The target is a DUF4258 domain-containing protein from unclassified Candidatus Micrarchaeota.

Target sequence: MSVELTNFVKILKSKERKIAYTKHAPKRAETRSMSLGIFESDIKNETPVAVVEQKCESLGERKFDVYYRQASGLYHRYVIVLNETIRLITLMRISKDLQKNLVRKR

Starting nanobody, numbered sequentially along the chain: QVQLQESGGGLVQAGGSLRLSCTTSGLTLDNYALSWFRQAPGEEREFVGAILGLLDITDYADSVKGRFTISRDNAKNTFYLQMNSLKTEDTAVYYCAAFRGLFLSYRSRPDYWGQGTQVTVSS

Predicted complex (target, then binder):
């Protein structure tokens, strides 16, 4: 695990933060057949494999795309905003088909 | 002694396509967020997209999603920006860059930059 990802986990846990949801995030999870419980377990118990910080115009807030491995070639992307809470904006499955595509691109 | 060098810039008509290459030396591509930025005259340099290490996780600015694709070729130590459906607002100097590790942030500076290549999209 890289030093940068370790630092992100430290930022995430620098305050005791409650998890919150935007008004529409639970419906997005339902529509995409994704579990908010898995999101909560990932945030609490797992280390992300990659993190991208997005520009955020709101003062005192930081916005991140965080990627958690679920299985071989399968990841969840969570878009979160950090302030006094961890607020889930949206979630999506990411499937890694690139191994087959890389073989064909030669 | 890490070096990054862009190539493939030029003049293209709106609606056209162009592929940029970033040739690297001194990098193990799997360990970096390999990224593209652009800067139009009088504007700040803006993030275009990145491909993150061995996992090939990609992320793109909203303005280019669906039109631009980043890929890499470890055997050639090169990564690419494929630009399709080009618009005049895509006119800029394009830079390749690399962030050490699989953590990409606009608050962090890339560890390495290329020299830049001009892309001009005419109407």
């Amino acid at each position: 695990m890289s030093v940068e990802l370790t630092n992100f986990v430290k930022i995430l846990k620098s305050k005791e933060r409650k998890i919150a949801y935007t008004k529409h995030a639970p419906k997005r999870a339902e529509t995409r057949s994704m579990s908010l419980g898995i999101f909560e377990s990932d945030i609490k118990n797992e280390t992300p494999v990659a993190v991208v910080e997005q520009k955020c115009e709101s003062l005192g807030e930081r916005k991140f795309d965080v990627y958690y491995r679920q299985a071989s070639g399968l990841y969840h992307r969570y878009v979160i905003v950090l302030n006094e809470t961890i607020r889930l904006i949206t979630l999506m499955r990411i499937s890694k088909d690139l191994q087959k595509n890389l073989v064909r691109k030669r | 002694q890490v070096q990054l060098q862009e190539s493939g810039g030029g003049l293209v008509q709106a609606g056209g396509s162009l592929r940029l290459s970033c040739t690297t030396s001194g990098l193990t591509l799997d360990n970096y967020a390999l990224s593209w930025f652009r800067q139009a005259p009088g504007e700040e340099r803006e993030f275009v997209g990145a491909i993150l290490g061995l996992l090939d996780i990609t992320d793109y600015a909203d303005s280019v999603k669906g039109r631009f694709t980043i890929s890499r070729d470890n055997a050639k130590n090169t990564f690419y920006l494929q630009m399709n459906s080009l618009k005049t607002e895509d006119t800029a100097v394009y830079y390749c860059a690399a962030f050490r590790g699989l953590f990409l942030s606009y608050r962090s500076r890339p560890d390495y930059w290329g020299q830049g290549t001009q892309v001009t999209v005419s109407s």

All structures and binding changes here come from a computational model's assessment of predicted interfaces, not from measurement.

The first mutant changes the nanobody's serine 105 to histidine, in CDR3, and predicted affinity is far lower than for the starting design, which remains the baseline. Ser105 lies against the target's Glu53 and hydrogen-bonds to it. With histidine, the model finds no reliable binding arrangement, perhaps because the ring cannot fit where the small hydroxyl group does.

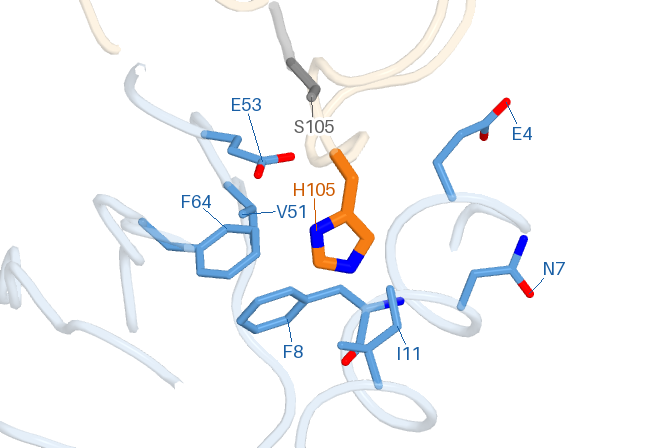
Serine 105 to histidine, overlaid on the baseline pose near target Phe8, Val51 and Glu53, with the old side chain gray, the new one orange and target residues blue. Only one of the repeated predictions is pictured each time, with dashes for its possible hydrogen bonds; a bond that most other predictions lack is treated as absent in the text.

Changing the neighbouring leucine 104 to tryptophan is predicted to diminish binding, and the edit is dropped. Both residues form backbone hydrogen bonds with Val51 and Glu53 of a target strand and rest against its Val52. The nanobody's Arg107 loses contact with target Arg62, which may mean that the large indole disturbs the loop.

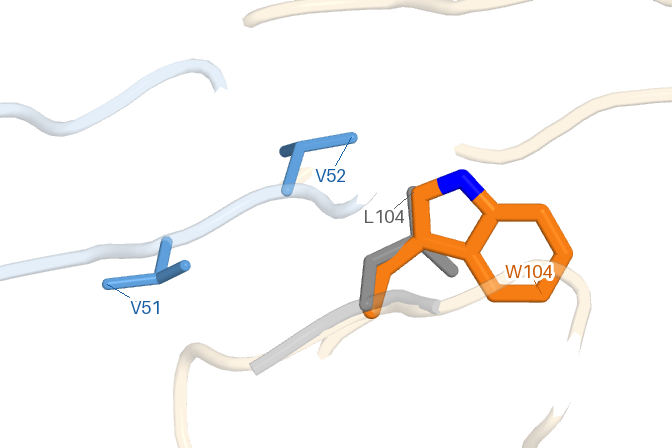
Leucine 104 to tryptophan, with target Val51 and Val52.

With leucine 104 to tyrosine, predicted affinity is much lower, so leucine stays. The complex can no longer be modelled with confidence, leaving no evidence that the backbone pairing survives. Size alone cannot be the cause, since the larger tryptophan does less harm.

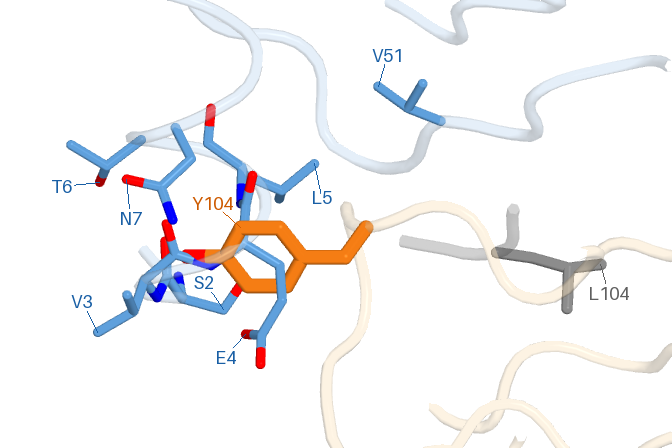
Leucine 104 to tyrosine, overlaid on the baseline pose near target Glu4, Leu5 and Val51.

Two CDR2 edits together, leucine 54 to tryptophan and isoleucine 57 to tyrosine, are predicted to boost binding, and this mutant becomes the baseline. Leu54 only grazes target Lys96, whereas Trp54 lies against target Val49 and Tyr75 and makes a backbone hydrogen bond to Lys96. Tyr57 keeps the contact with target Tyr67 and adds Arg77 and Ile94. The nanobody's Phe47 also gains target Val52 and Gln54, and its Leu52 gains Tyr67. Broader coverage of this largely hydrophobic surface probably helps, but neither edit can be credited alone.

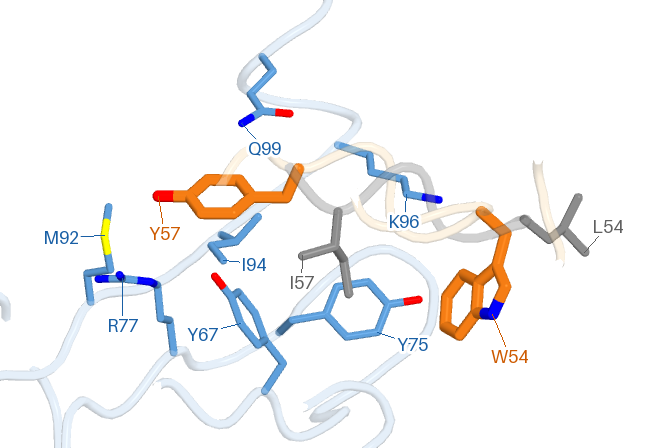
Leucine 54 to tryptophan and isoleucine 57 to tyrosine, with target Tyr67, Tyr75, Arg77, Ile94 and Lys96.

Leucine 104 to lysine is predicted to diminish binding sharply and is discarded. No dependable pose emerges. Leucine offers target Val52 a nonpolar partner beside the backbone hydrogen bonds, and a flexible, charged side chain is probably a poor substitute.

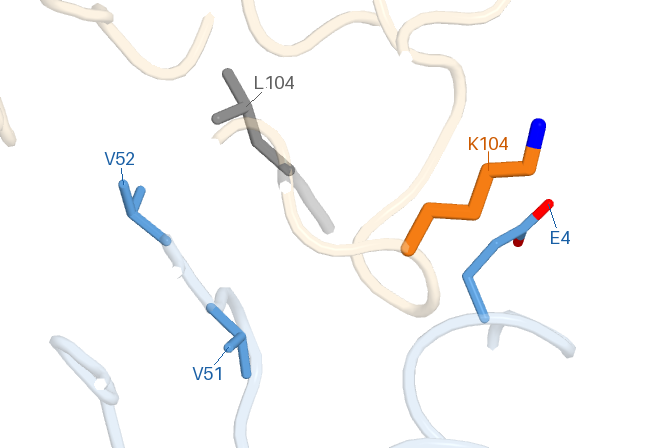
Leucine 104 to lysine, overlaid on the baseline pose near target Glu4, Val51 and Val52.

Predicted affinity is essentially unchanged by leucine 102 to glutamine, in CDR3, and the baseline stands. Glutamine preserves the contact with target Ala50 and the backbone hydrogen bond to Val51, and also reaches Val49. Elsewhere, the nanobody's Asp59 and Arg107 lose contact with target Val52 and Arg62, respectively. The tolerance suggests that the backbone matters more here than a hydrophobic side chain.

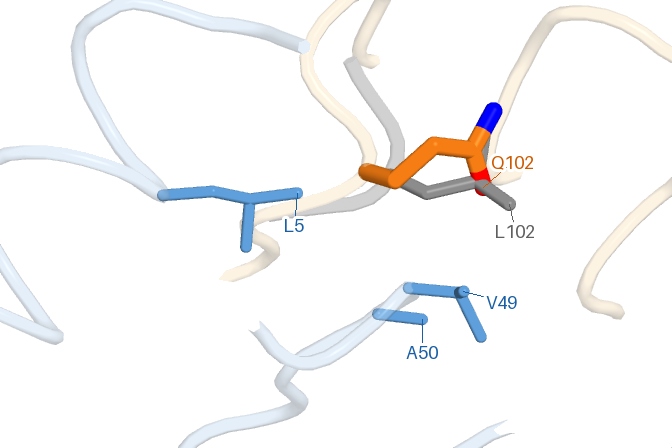
Leucine 102 to glutamine, with target Leu5, Val49 and Ala50.

For leucine 104 to isoleucine, predicted affinity is higher, and the edit is carried forward. The residue's own contacts with target Val51, Val52 and Glu53 are unchanged, but the nanobody's Phe103 now meets target Phe64 and its Glu46 meets Lys55. Beta-branched residues favor an extended backbone, so isoleucine may steady the pairing of CDR3 with the target strand.

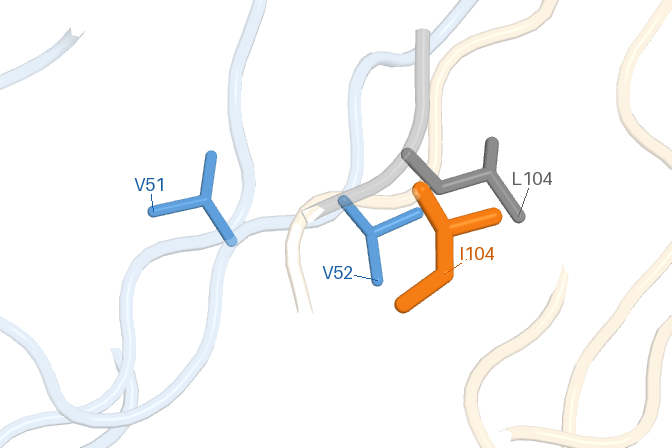
Leucine 104 to isoleucine, with target Val51 and Val52.

Combining leucine 52 to tryptophan with aspartate 59 to glutamate, both in CDR2, is predicted to diminish binding greatly, and neither edit is kept. In the baseline, Leu52 touches target Val52 and Tyr67. Asp59 hydrogen-bonds to Tyr67 and forms a salt bridge with target Arg77, while lying against Val52 and the like-charged Asp65. The mutant cannot be placed reliably. Both replacements are larger and could crowd this area, though their effects cannot be separated.

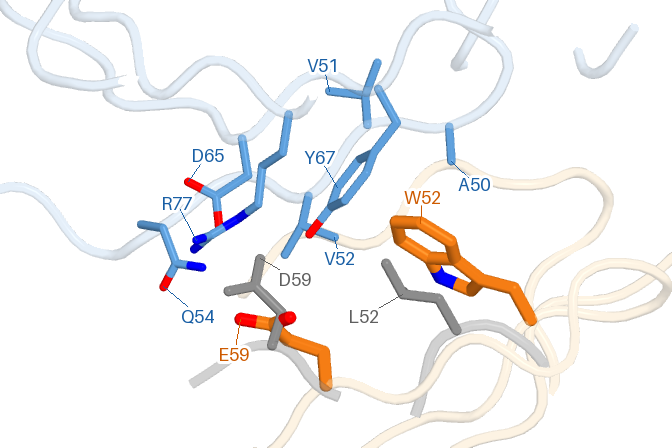
Leucine 52 to tryptophan and aspartate 59 to glutamate, with target Val52, Asp65, Tyr67 and Arg77.

Aspartate 59 to isoleucine also gives a far lower predicted affinity, so aspartate is retained. The pose is again uncertain. Isoleucine removes any repulsion from target Asp65, but can form neither the hydrogen bond to Tyr67 nor the salt bridge with Arg77. Those polar interactions appear to outweigh the nearby like charge.

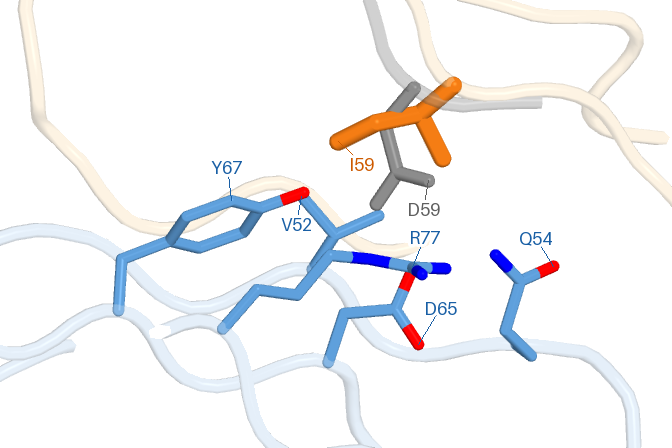
Aspartate 59 to isoleucine, with target Val52, Asp65, Tyr67 and Arg77.

Predicted affinity is much lower with isoleucine 104 to methionine, which is set aside. Methionine keeps the backbone bonds to target Val51 and Glu53 and still touches Val52, yet the nanobody shifts. Its framework residues Glu46 and Phe47 lose their contacts with target Lys55, Val52 and Gln54. Hydrophobicity is apparently not enough at position 104, where side-chain shape may help orient the whole binder.

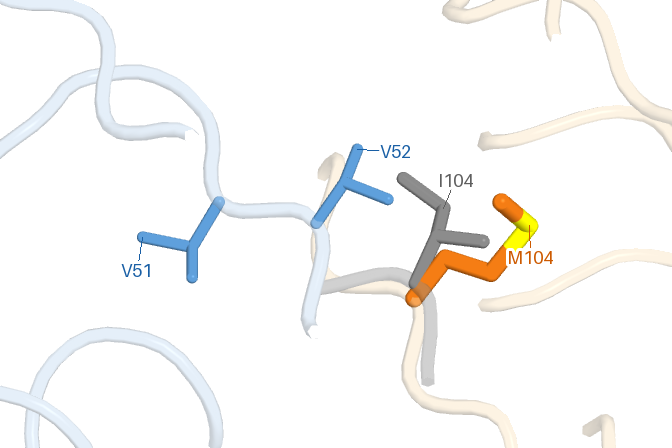
Isoleucine 104 to methionine, with target Val51 and Val52.

In CDR2, threonine 58 to glutamate is predicted to diminish binding severely and is not adopted. Thr58 only brushes target Arg106. Although glutamate might be expected to pair with that arginine, the model settles on no trustworthy pose. So marginal a contact does not explain the loss.

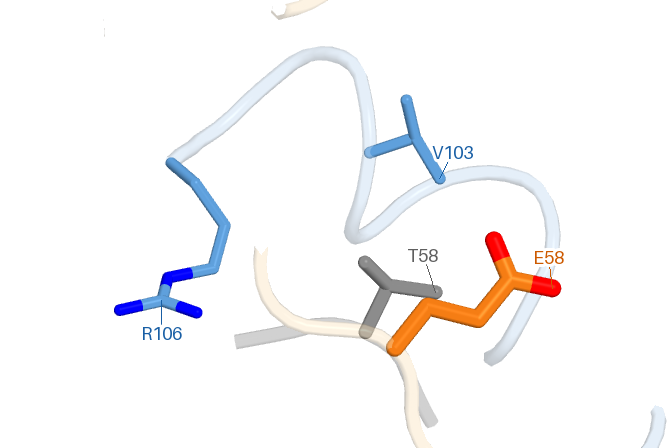
Threonine 58 to glutamate, with target Val103 and Arg106.

Threonine 58 to valine leaves predicted affinity about level, and threonine stays. Valine has nearly the same shape but no hydroxyl, and it makes no persistent contact with the target. In this baseline, the hydroxyl and the faint contact with target Arg106 seem dispensable.

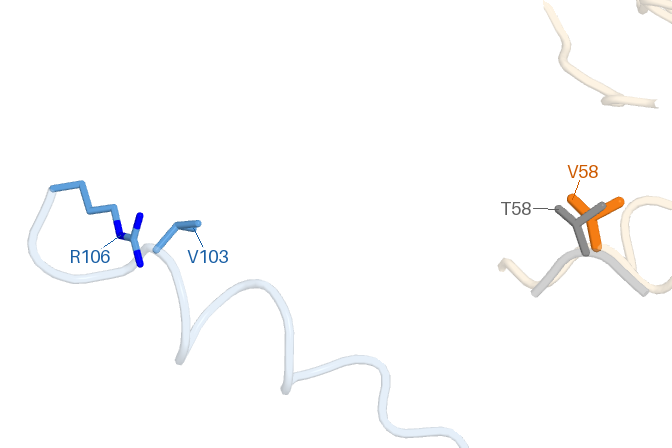
Threonine 58 to valine, with target Val103 and Arg106.

Changing tyrosine 57 to leucine is predicted to boost binding, giving a new baseline. Leucine keeps target Tyr67 and Ile94, gives up Arg77 and adds Tyr75, Ser95 and Gln99. The surrounding CDR2 contacts rearrange: Leu55 gains target Val49, and Asp56 forms a salt bridge with target Lys96, while Trp54 loses its contacts with Val49, Tyr75 and Lys96. The more compact hydrophobic side chain may let the loop settle between the target's strands and helix.

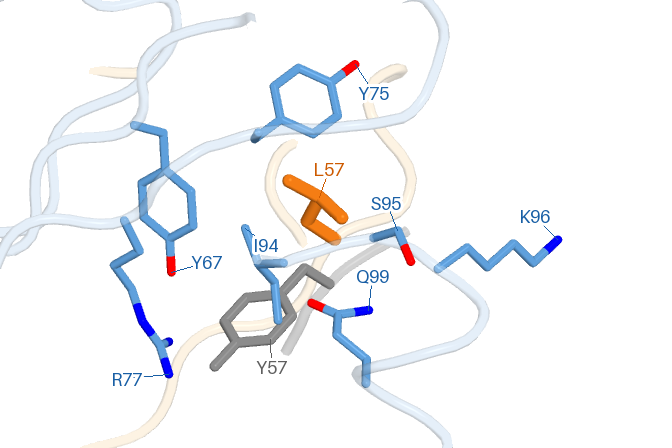
Tyrosine 57 to leucine, with target Tyr67, Tyr75, Ile94, Ser95 and Gln99.

When isoleucine 104 to valine is paired with serine 105 to lysine, predicted affinity is far lower, and both edits are dropped. No convincing complex is modelled. Valine trims the side chain that meets target Val52, and lysine replaces the hydroxyl bonded to target Glu53 with a long, positively charged chain. Any attraction to Glu53 fails to rescue the pair, and either edit could be responsible.

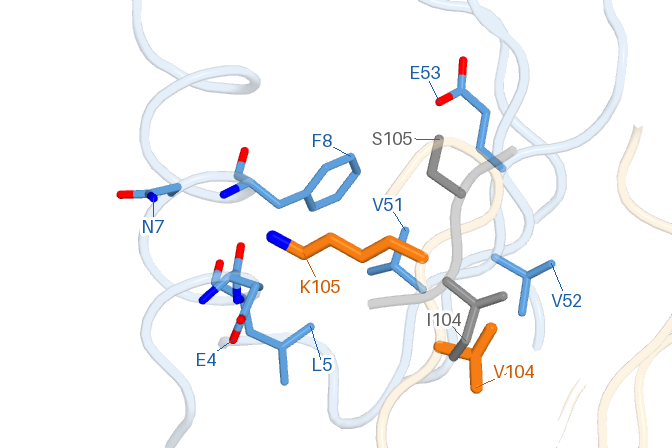
Isoleucine 104 to valine and serine 105 to lysine, overlaid on the baseline pose near target Phe8, Val51, Val52 and Glu53.

Aspartate 56 to glutamate, in CDR2, makes little difference to predicted affinity, so the baseline is unchanged. The salt bridge with target Lys96 persists, and a backbone hydrogen bond to target Gln99 appears. The nanobody's Leu52 and Gly101 gain contacts with target Val52 and Ser2, respectively, while its Phe103 loses Phe64. The flexible lysine can probably accommodate an acid of either length.

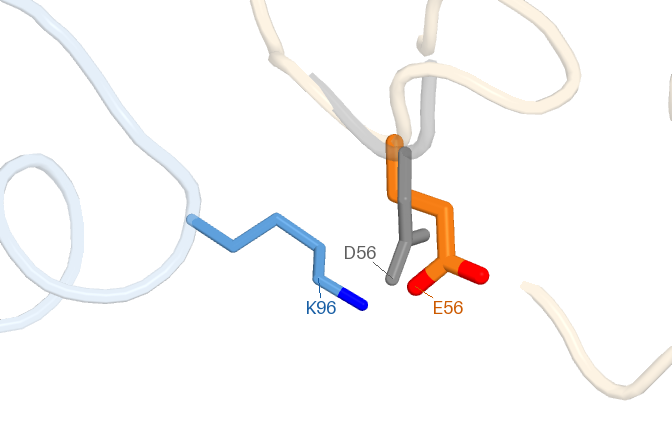
Aspartate 56 to glutamate, with target Lys96.

Serine 105 to aspartate is predicted to diminish binding substantially and is discarded. The model cannot position this mutant with any assurance. Aspartate would replace a hydrogen-bond donor with a negative charge beside target Glu53. Taken with the histidine result, this suggests that the site suits a small, uncharged donor.

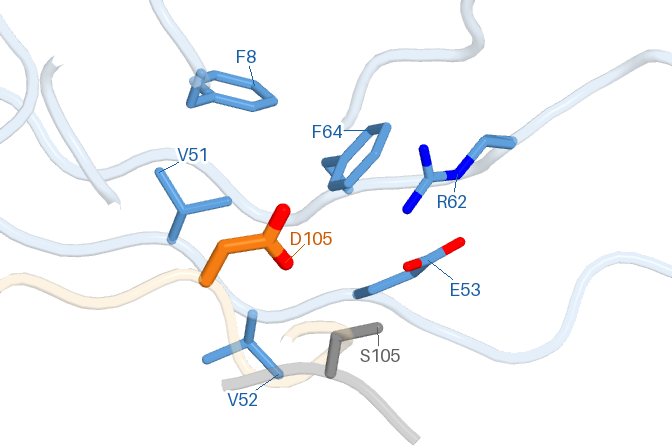
Serine 105 to aspartate, overlaid on the baseline pose near target Phe8, Glu53, Arg62 and Phe64.

With threonine 58 to aspartate, predicted affinity holds roughly steady, and the edit is not carried forward. In the current baseline, Thr58 hydrogen-bonds to target Gln99 through both backbone and side chain, and aspartate keeps only the backbone bond. The nanobody's Leu102 gains target Val49, while Asp56 loses its salt bridge with Lys96 and Leu57 loses Ser95. Negative charge is therefore tolerated here, although the earlier glutamate is not directly comparable because its baseline differs.

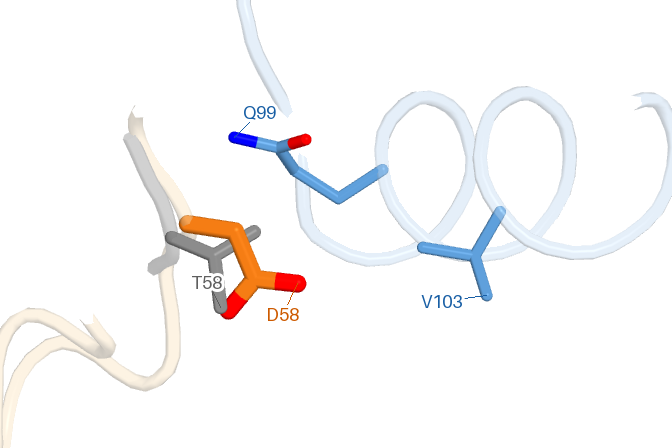
Threonine 58 to aspartate, with target Gln99 and Val103.

Predicted affinity is markedly lower for tyrosine 106 to aspartate, in CDR3, so tyrosine remains. Tyr106 lies along target Glu53, Gln54 and Lys55, whereas aspartate holds no lasting contact. The pose shifts, the nanobody's Arg107 loses contact with Glu53, and its Asp59 loses a hydrogen bond to Gln54. A short acid probably cannot replace the ring's broad surface, and may be repelled by Glu53.

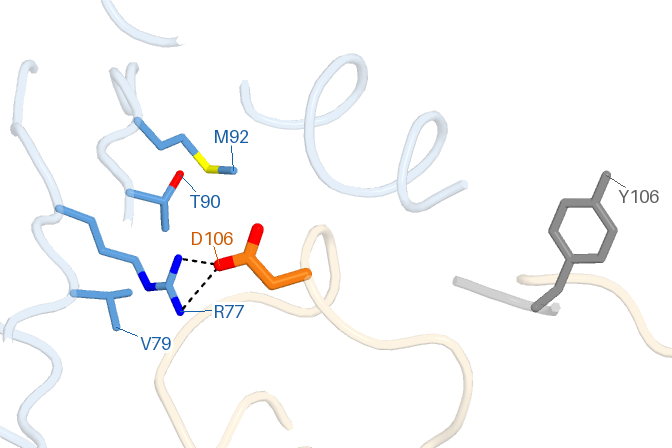
Tyrosine 106 to aspartate, with the baseline binder overlaid on the new pose near target Arg77, Val79, Thr90 and Met92.

Leucine 57 to asparagine is predicted to diminish binding strongly and is not kept. Asparagine touches only target Ile94, giving up Tyr67, Tyr75, Ser95 and Gln99. The nanobody's Asp56 loses its salt bridge with Lys96 and Leu55 loses Val49, and new contacts of Trp54 with target Tyr75 and of Leu55 with Tyr67 do not compensate. Because asparagine is close to leucine in size, its polarity is the likely problem.

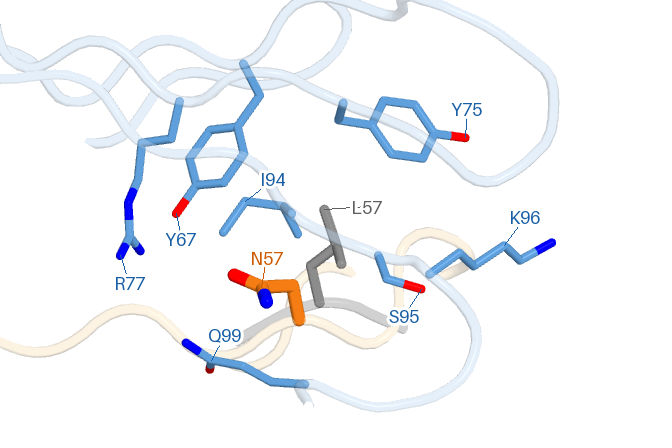
Leucine 57 to asparagine, with target Tyr67, Tyr75, Ile94, Ser95 and Gln99.

The best design differs from the start by leucine 54 to tryptophan, isoleucine 57 to leucine and leucine 104 to isoleucine. Its interface is modelled with confidence, and its predicted affinity is far higher than that of the starting nanobody.

Final sequence: QVQLQESGGGLVQAGGSLRLSCTTSGLTLDNYALSWFRQAPGEEREFVGAILGWLDLTDYADSVKGRFTISRDNAKNTFYLQMNSLKTEDTAVYYCAAFRGLFISYRSRPDYWGQGTQVTVSS

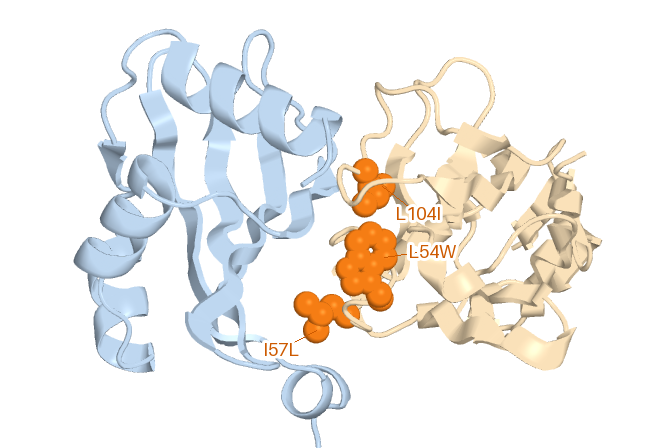
The final complex, with the target pale blue, the nanobody pale orange and side chains that differ from the start as orange spheres.

The predictions favor a binder whose CDR3 pairs, backbone to backbone, with the target strand at Val51 and Glu53. Binder position 104 does best with isoleucine, followed by leucine, while aromatic residues, methionine and lysine are disfavored. Position 105 prefers serine, bonded to target Glu53, over histidine or aspartate, and position 106 prefers the tyrosine ring to a short acid. The binder's Phe103, against target Phe8, Val51 and Phe64, and its Arg107, in a salt bridge with Glu53, complete this region but are never varied.

In CDR2, the predictions favor a hydrophobic residue at position 57, with leucine the best tried against target Tyr67, Tyr75 and Ile94, and disfavor polar asparagine. Asp59 is worth preserving for its bonds to target Tyr67 and Arg77, and either acid serves at position 56 opposite Lys96. Trp54 is never tested alone and makes no steady contact in the final complex, so its value is uncertain. Position 102 accepts glutamine, and position 58 accepts valine or aspartate in the baselines tested, though glutamate there fares badly. Overall, the predictions favor well-fitting, branched hydrophobic side chains at 57 and 104, with the short polar side chains at 59 and 105 left intact.